# An antibody against a lipoprotein, edit by edit

Our target was a lipoprotein, or possibly one domain of it: MKQYLKPILMAVTATVSMMFVGCSSGLDPNTFTVELDVKDTSNWYAQNQSASVLTIRSNSADPIDVTNVLINNGECGYEGYRRSLEYPQHFKMGLRLSLKLTGCGYNNVVRVDVETDQGTASYSFQ

We started from this antibody Fv: VH: QVQLVQSGAEVKKPGASVKVSCKASGYTFTLYGINWMRQAPGQGLEWMGWINTNTGSATYADKFQGRVTFTLDTSISTAYMELSRLRSDDTAVYYCARGLTIDFHKDEDKWGQGTLVTVSS VL: DVVMTQSPLSLPVTLGQPASISCRSSQSLVDYEGFSFLHWYLQKPGQSPQLLIYLASNRAWGVPDRFSGSGSGTDFTLKISRVEAEDVGVYYCMQMLQPPPTFGQGTKLEIK

A model of the two together, with the target as the first chain:
Amino acid sequence: MKQYLKPILMAVTATVSMMFVGCSSGLDPNTFTVELDVKDTSNWYAQNQSASVLTIRSNSADPIDVTNVLINNGECGYEGYRRSLEYPQHFKMGLRLSLKLTGCGYNNVVRVDVETDQGTASYSFQ
Amino acid sequence: QVQLVQSGAEVKKPGASVKVSCKASGYTFTLYGINWMRQAPGQGLEWMGWINTNTGSATYADKFQGRVTFTLDTSISTAYMELSRLRSDDTAVYYCARGLTIDFHKDEDKWGQGTLVTVSS
Amino acid sequence: DVVMTQSPLSLPVTLGQPASISCRSSQSLVDYEGFSFLHWYLQKPGQSPQLLIYLASNRAWGVPDRFSGSGSGTDFTLKISRVEAEDVGVYYCMQMLQPPPTFGQGTKLEIK
């Protein structure tokens, strides 16, 4: 089963009234493609294996560093999918980061925040 | 702790059969398949097949098809491998291993201690 | 069947020196997600095999960081940065992409 999260633009200045016109906004949500999927990891010699995997892919032509990912405001834990995970993750166009959920099922993800050196892109899931 | 404990060494004559047991403990037996391998003296490892411990469905390597049978007794968390019509070149150490997952997390790849089967006339 | 070829088959090493073992497969071991289904095992004298490296480059739990794996596709390397006495044994690569899973011939590491 594959589900796509909707972009939410999270403006850093949302809590400050419009009196600070020059304040930065959140990162363009089109900077990343964020997908959530249940991967059947079973094969012909292993049984009943699956993983809930969040995949983040850069759509940016310029390098960008992902410094953290928050799932449900940090209430859903995760680890690297089939590899060790260390931040920052150095992204270029087309590179991806895959995260295996450890603290919740894929049906329980409602929000993902991708924090970067250039701001935060936020995504909601219905 | 996850353990796989195999039955003891066996000496057999050509044409006989041998049945090796593999008792699992420290985890839910039906969540992980059991693989069987063997290693002839001074030789490398050879995969014989595996059994799905939830369904009891077995898959055999072509070389052993027709001579090997995998069975289970889930009430005692035990897998069995029976090899028939033994030949001298079946002399080997036989291993069971808990099923391999795509993600190798702590303690997921466990092998039994091995069972020496000697086939001699 | 996928043929796994290891080199060297015998590897005498001085304590504290690096060691390198090569493994080559007759077919690509890369799956549709880009992972190489190549694992490394160590069989110490008198023991059953134990997993060292999975998916070409990931250390298994409890494996010291002096062990590292690299490579993709058909060519793979296991390296030991500083060999210790406890590293003696036979090293096997194994592929798990194509049935049946197959092992290399083994590389016997000995202290000289």
């Amino acid at each position: 089963m594959k589900q796509y999260l909707k972009p939410i633009l999270m403006a850093v200045t949302a809590t400050v009234s419009m009196m600070f016109v020059g304040c930065s906004s959140g990162l363009d949500p089109n900077t990343f493609t964020v997908e959530l999927d249940v991967k059947d990891t079973s094969n012909w010699y292993a049984q009943n294996q699956s993983a809930s995997v969040l995949t983040i892919r850069s759509n940016s032509a310029d390098p960008i560093d992902v410094t953290n990912v928050l799932i449900n405001n940090g209430e859903c834990g995760y680890e690297g999918y089939r590899r060790s995970l260390e931040y920052p993750q150095h992204f270029k166009m087309g590179l991806r980061l895959s995260l295996k959920l450890t603290g919740c099922g894929y049906n329980n993800v409602v929000r993902v925040d991708v924090e970067t050196d250039q701001g935060t892109a936020s995504y909601s899931f219905q | 702790q996850v353990q796989l404990v195999q039955s003891g060494a066996e000496v057999k004559k050509p044409g006989a059969s041998v049945k090796v047991s593999c008792k699992a403990s420290g985890y839910t037996f039906t969540l992980y398949g059991i693989n069987w391998m063997r290693q002839a003296p001074g030789q490398g490892l050879e995969w014989m097949g595996w059994i799905n411990t939830n369904t009891g469905s077995a898959t055999y390597a072509d070389k052993f098809q027709g001579r090997v049978t995998f069975t289970l007794d889930t009430s005692i968390s035990t897998a069995y491998m029976e090899l028939s019509r033994l030949r001298s070149d079946d002399t080997a150490v036989y291993y069971c291993a808990r099923g391999l997952t795509i993600d190798f997390h702590k303690d997921e790849d466990k092998w039994g201690q091995g069972t020496l089967v000697t086939v001699s006339s | 069947d996928v043929v796994m070829t290891q080199s060297p088959l015998s590897l005498p090493v001085t304590l504290g020196q690096p060691a390198s073992i090569s493994c080559r497969s007759s077919q690509s071991l890369v799956d549709y997600e880009g992972f190489s289904f190549l694992h490394w095992y160590l069989q110490k004298p008198g023991q059953s095999p134990q997993l060292l490296i999975y998916l070409a480059s990931n250390r298994a739990w409890g494996v010291p960081d002096r062990f590292s794996g690299s490579g993709s596709g058909t060519d793979f390397t296991l390296k030991i940065s500083r060999v210790e006495a406890e590293d003696v044994g036979v090293y096997y690569c194994m592929q798990m992409l194509q049935p049946p899973p197959t092992f290399g011939q083994g590389t016997k590491l000995e202290i000289k």

The site included a loop of aromatic and polar residues, W44 to Q49, and a more charged stretch, E79 to S84, along with K39, R96 and K100 on strands. All the structures and outcomes here were predicted by a model, so take them as plausible but untested. Numbering is sequential along each chain, and residues with no heavy-chain or light-chain label belong to the target. Each mutant was compared with the baseline, the best design up to that point.

## Around W44 and R82

We began with light-chain F37E and P100K, where the original residues only grazed Y45 and W44, respectively. The pair was predicted to compromise affinity. The model could not place this mutant reliably, so we can only suspect that charges were unwelcome beside those rings.

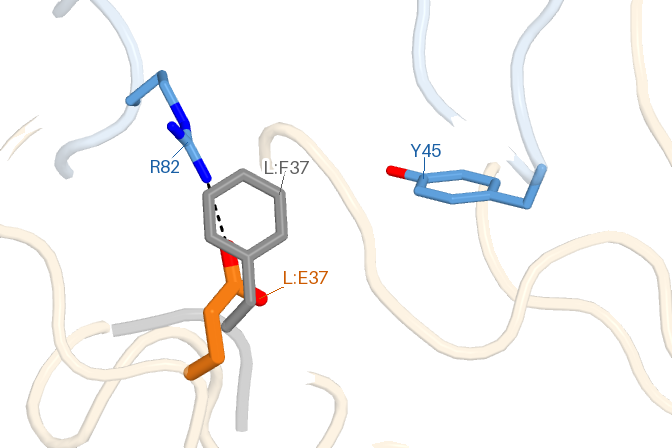
Light-chain F37E beside target Y45 and R82, with the old side chain gray, the new one orange and the target blue. Each close-up shows one of several predicted models, with close polar atoms joined by dashes; the text counts only contacts that most of the models share.

Next came heavy-chain G33Y, at a glycine that brushed Q47, and light-chain P101A, at a proline resting against W44. The model expected binding to fall. No dependable pose emerged; the tyrosine may have crowded the loop, or the alanine may have left W44 less covered.

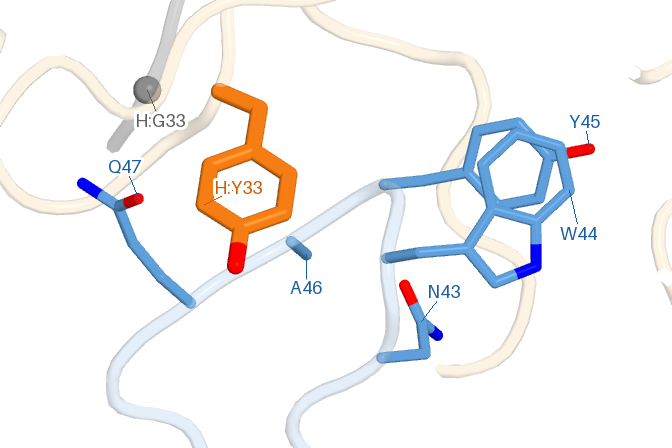
Heavy-chain G33Y beside the target loop from N43 to Q47.

Light-chain N58R and P99L replaced an asparagine that hydrogen-bonded to the R82 backbone and leaned on R83, and a proline that touched W44. Predicted binding was weaker than the baseline's. The new contacts were uncertain, though an arginine beside two target arginines could have been repelled.

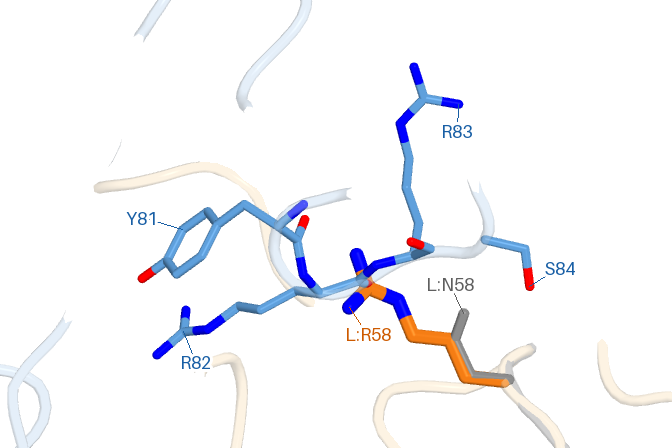
Light-chain N58R, overlaid on the baseline pose, with target Y81 to S84.

Heavy-chain N52G and I102V shortened side chains lying against Q47 and R82, while light-chain E33Y replaced a salt-bridge partner of K39 and R82. Together they lowered predicted affinity. Lost charge pairing was a plausible cause, but without a trustworthy pose it remained a guess.

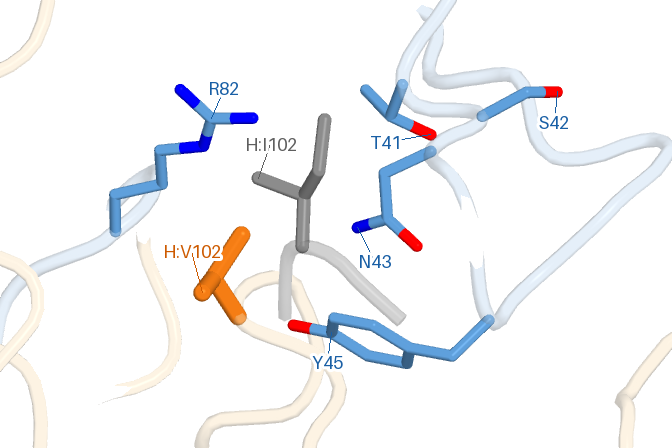
Heavy-chain I102V near target T41, Y45 and R82.

Heavy-chain I102P and light-chain F35D changed two hydrophobic neighbours of R82. For this pair, the model expected binding to rise, and it became the baseline. The pose shifted, with the proline settling against Y45 and the aspartate forming salt bridges with R82 and R83. An acid probably suited those arginines better than a phenyl ring, although either edit could have contributed.

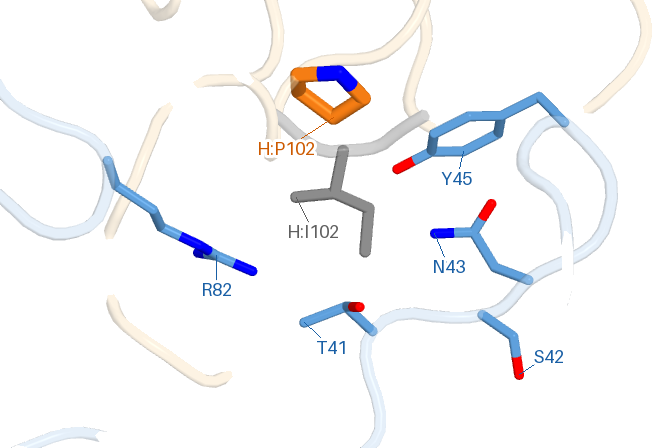
Heavy-chain I102P near target T41, Y45 and R82.

## Along the loop from W44 to Q49

We then had heavy-chain L31A, where the backbone hydrogen-bonded to Q49, with light-chain L55V, where the leucine lay against R82. Modelled binding was far weaker than the baseline's, and the pose was unresolved. Alanine can make the same backbone bond, so lost packing or an altered loop shape seemed likelier explanations.

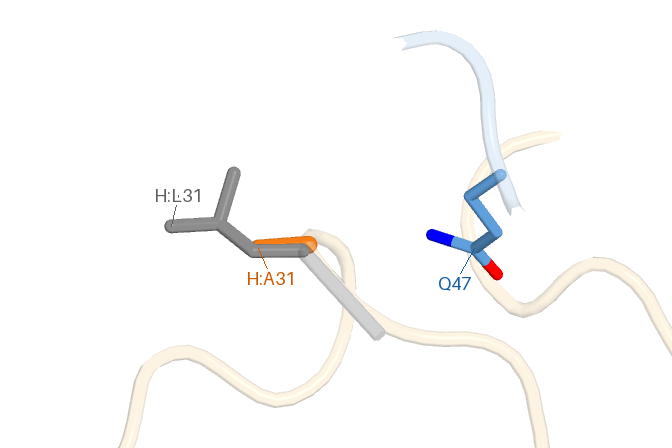
Heavy-chain L31A, overlaid on the baseline pose, with target Q47.

Heavy-chain G99F came with light-chain Y54M and P99L. The glycine had no consistent partner, the tyrosine bonded to the S84 backbone, and the proline touched W44. This combination boosted predicted affinity and was carried forward.

The phenylalanine met Y45 and the leucine covered W44, while the methionine made no lasting contact. Heavy-chain Y32 gained contacts with A46 and Q49, as heavy-chain W50 and N52 released Q47. Better packing around the target's rings may have outweighed the losses. Since light-chain P99L was accommodated here, suspicion for the earlier drop shifted toward light-chain N58R, though the background differed.

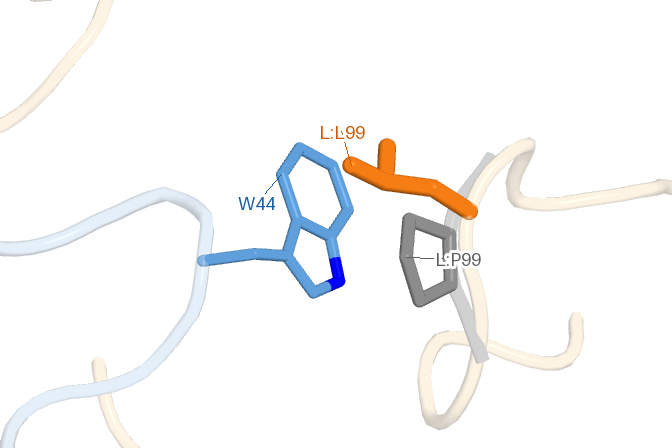
Light-chain P99L beside target W44.

Heavy-chain W50T, on its own, replaced a tryptophan pressed against W44 and Y45. The model expected binding to rise, and this became the baseline. Threonine still touched W44; heavy-chain T53 gained a hydrogen bond to Q47, and heavy-chain H105 one to the G80 backbone. Removing bulk probably let the surfaces fit more closely.

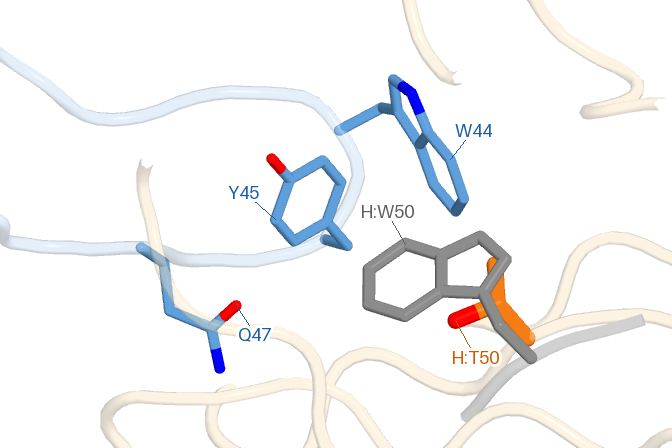
Heavy-chain W50T with target W44, Y45 and Q47.

Heavy-chain L31K changed a residue whose backbone bonded to Q47 and Q49. Alongside it, light-chain D31W replaced an acid paired with R82, and light-chain L97M a leucine that skimmed W44. The prediction was much weaker binding than the baseline's. No clear pose was available, but trading a salt bridge for a bulky ring, or adding a lysine near a basic site, could have been costly.

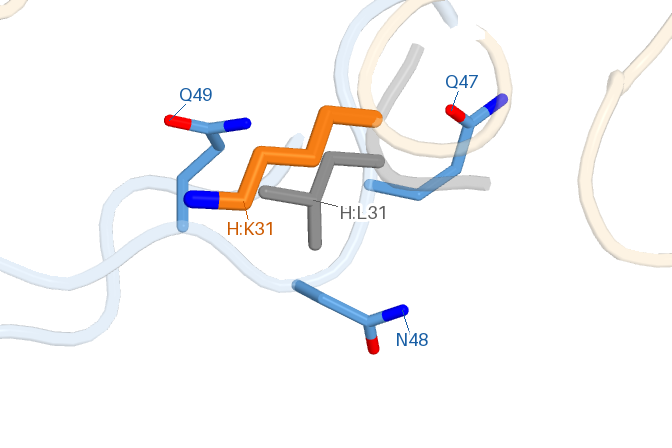
Heavy-chain L31K with target Q47, N48 and Q49.

Heavy-chain N54I and light-chain F37L altered residues sitting against Q47 and R82, respectively. They left predicted affinity about the same, so the baseline stayed. Isoleucine kept the Q47 contact, and leucine lost touch with R82. Rearranged bonds around Q47 may have offset that loss.

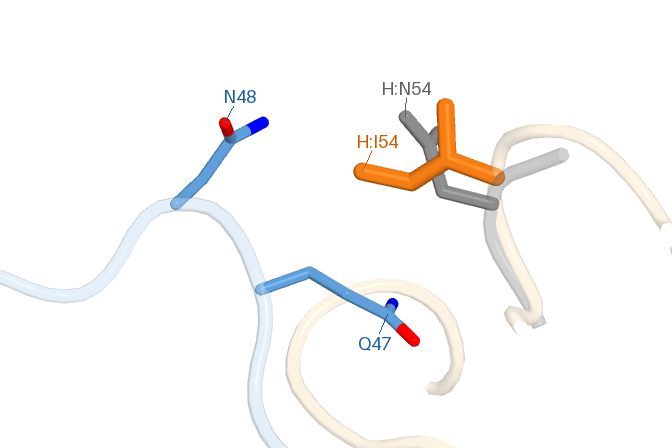
Heavy-chain N54I with target Q47 and N48.

## The polar contacts and the basic patch

Heavy-chain T101N was combined with light-chain E33D and L99I. The threonine had touched Q49, the glutamate Y81 and R82, and the leucine W44. The model expected binding to hold, and the mutant was not retained. Asparagine hydrogen-bonded to Q49 and the T41 backbone, aspartate paired with K39 and R82, and isoleucine stayed on W44. However, heavy-chain D103 lost its salt bridge to K100, so gains and losses perhaps cancelled.

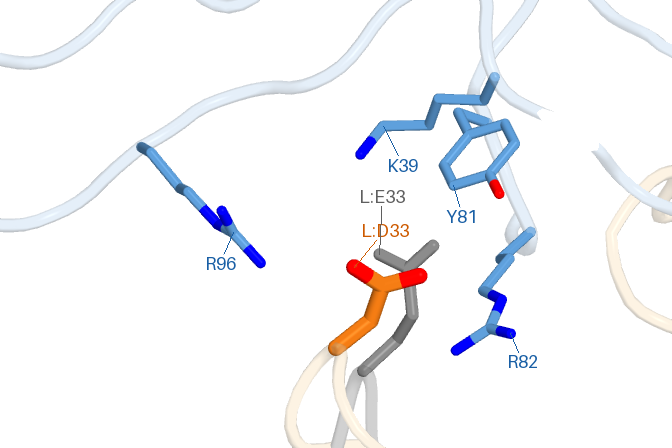
Light-chain E33D among target K39, Y81, R82 and R96.

Heavy-chain T101N, at that same Q49 contact, was next paired with heavy-chain L31N, where the backbone held Q47 and Q49. Predicted binding improved on the baseline, and both edits were kept. Heavy-chain N31 preserved the backbone bonds, while heavy-chain N101 bonded to Q49 and the T41 backbone and nestled against Y45 and A46. An amide both donates and accepts hydrogen bonds, which likely suited this polar spot, but neither edit was tested alone.

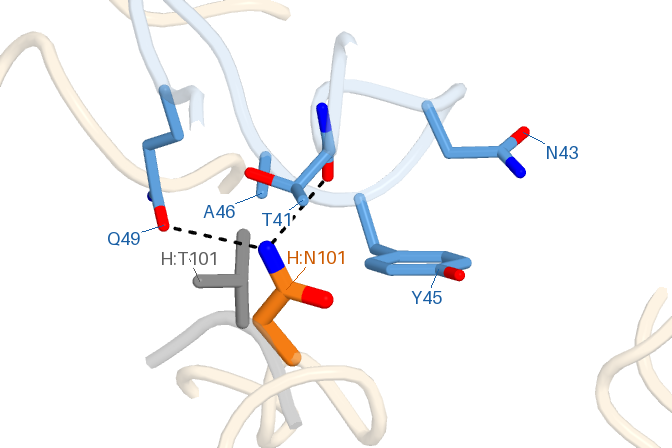
Heavy-chain T101N among target T41, Y45, A46 and Q49.

Heavy-chain T30N changed a residue whose backbone bonded to Q47. The edit was predicted to spare affinity, and the baseline stood. Asparagine only brushed Q47 and N48, suggesting that the original bond contributed little.

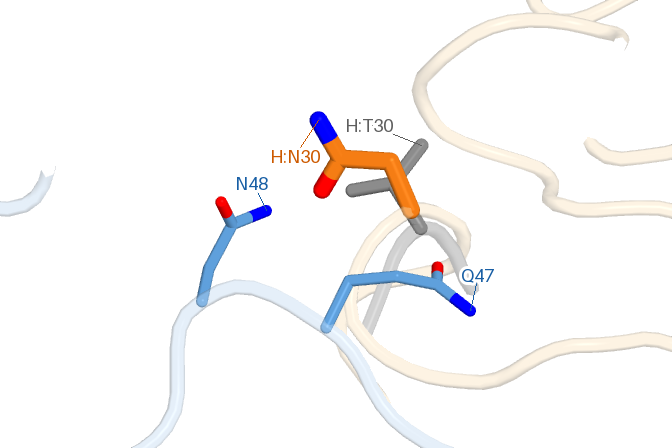
Heavy-chain T30N with target Q47 and N48.

Heavy-chain H105P and light-chain D31E replaced a histidine lying across R82, R83 and S84, and an aspartate paired with R82. The model expected binding to fall. Glutamate kept the salt bridge, but proline reached only R82, and light-chain N58 slipped off R83. Reduced coverage of this loop was a likely cost.

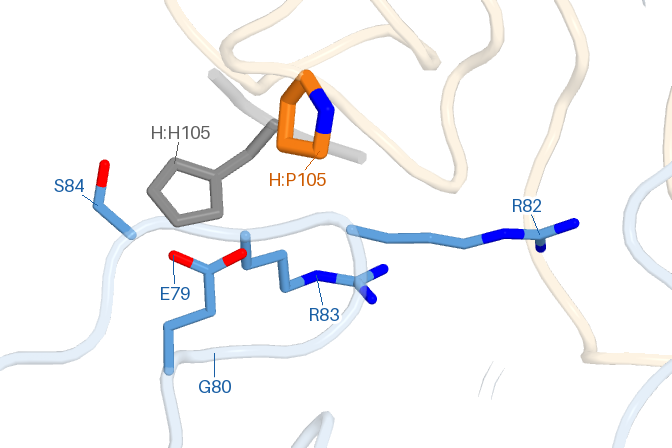
Heavy-chain H105P with target E79, G80 and R82 to S84.

Heavy-chain T50F enlarged a side chain touching W44, while light-chain E33Y replaced an acid that by now bridged K39 and R96. Computed binding dropped far below the baseline's. Phenylalanine still met W44, and tyrosine lay against K39, Y81 and R82, but the salt bridges were gone and heavy-chain N101 lost Y45. Both restored bulk and lost charge may have hurt, in keeping with earlier mutants.

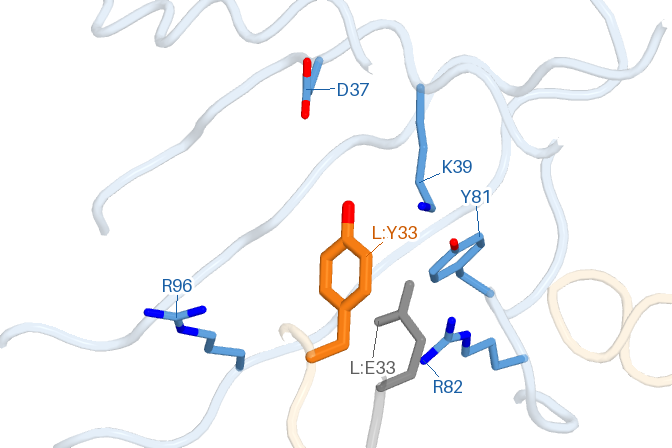
Light-chain E33Y among target K39, Y81, R82 and R96.

## The whole interface

The best design carried heavy-chain L31N, W50T, G99F, T101N and I102P, with light-chain F35D, Y54M and P99L. Its interface was modelled with confidence, and its predicted binding was far better than the start's.

Here is its sequence: VH: QVQLVQSGAEVKKPGASVKVSCKASGYTFTNYGINWMRQAPGQGLEWMGTINTNTGSATYADKFQGRVTFTLDTSISTAYMELSRLRSDDTAVYYCARFLNPDFHKDEDKWGQGTLVTVSS VL: DVVMTQSPLSLPVTLGQPASISCRSSQSLVDYEGDSFLHWYLQKPGQSPQLLIMLASNRAWGVPDRFSGSGSGTDFTLKISRVEAEDVGVYYCMQMLQLPPTFGQGTKLEIK

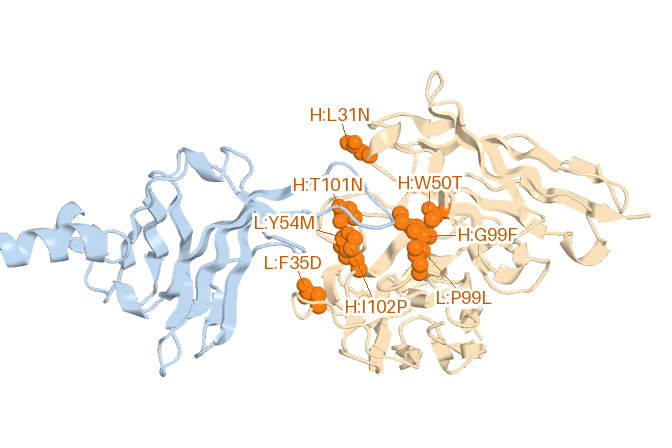
The final complex, with the target pale blue, the binder pale orange and side chains that differ from the start as orange spheres.

So what did this target want? Around W44 and Y45, the predictions favored hydrophobic packing from heavy-chain F99 and P102 and light-chain M96, L99 and P101. They also favored a small side chain, threonine, at heavy-chain position 50, the only gain traced to a single edit.

Along the polar loop, they favored an amide at heavy-chain position 101 and backbone hydrogen bonds from heavy-chain N31 and G33. Facing K39, R82, R83 and R96, they favored acids at light-chain positions 31, 33 and 35, with heavy-chain H105 covering R82 to S84.

The warnings came from combined edits and were therefore less certain. The predictions argued against swapping those acids for aromatic rings, adding positive charge near the target's arginines, and placing charges beside W44 and Y45.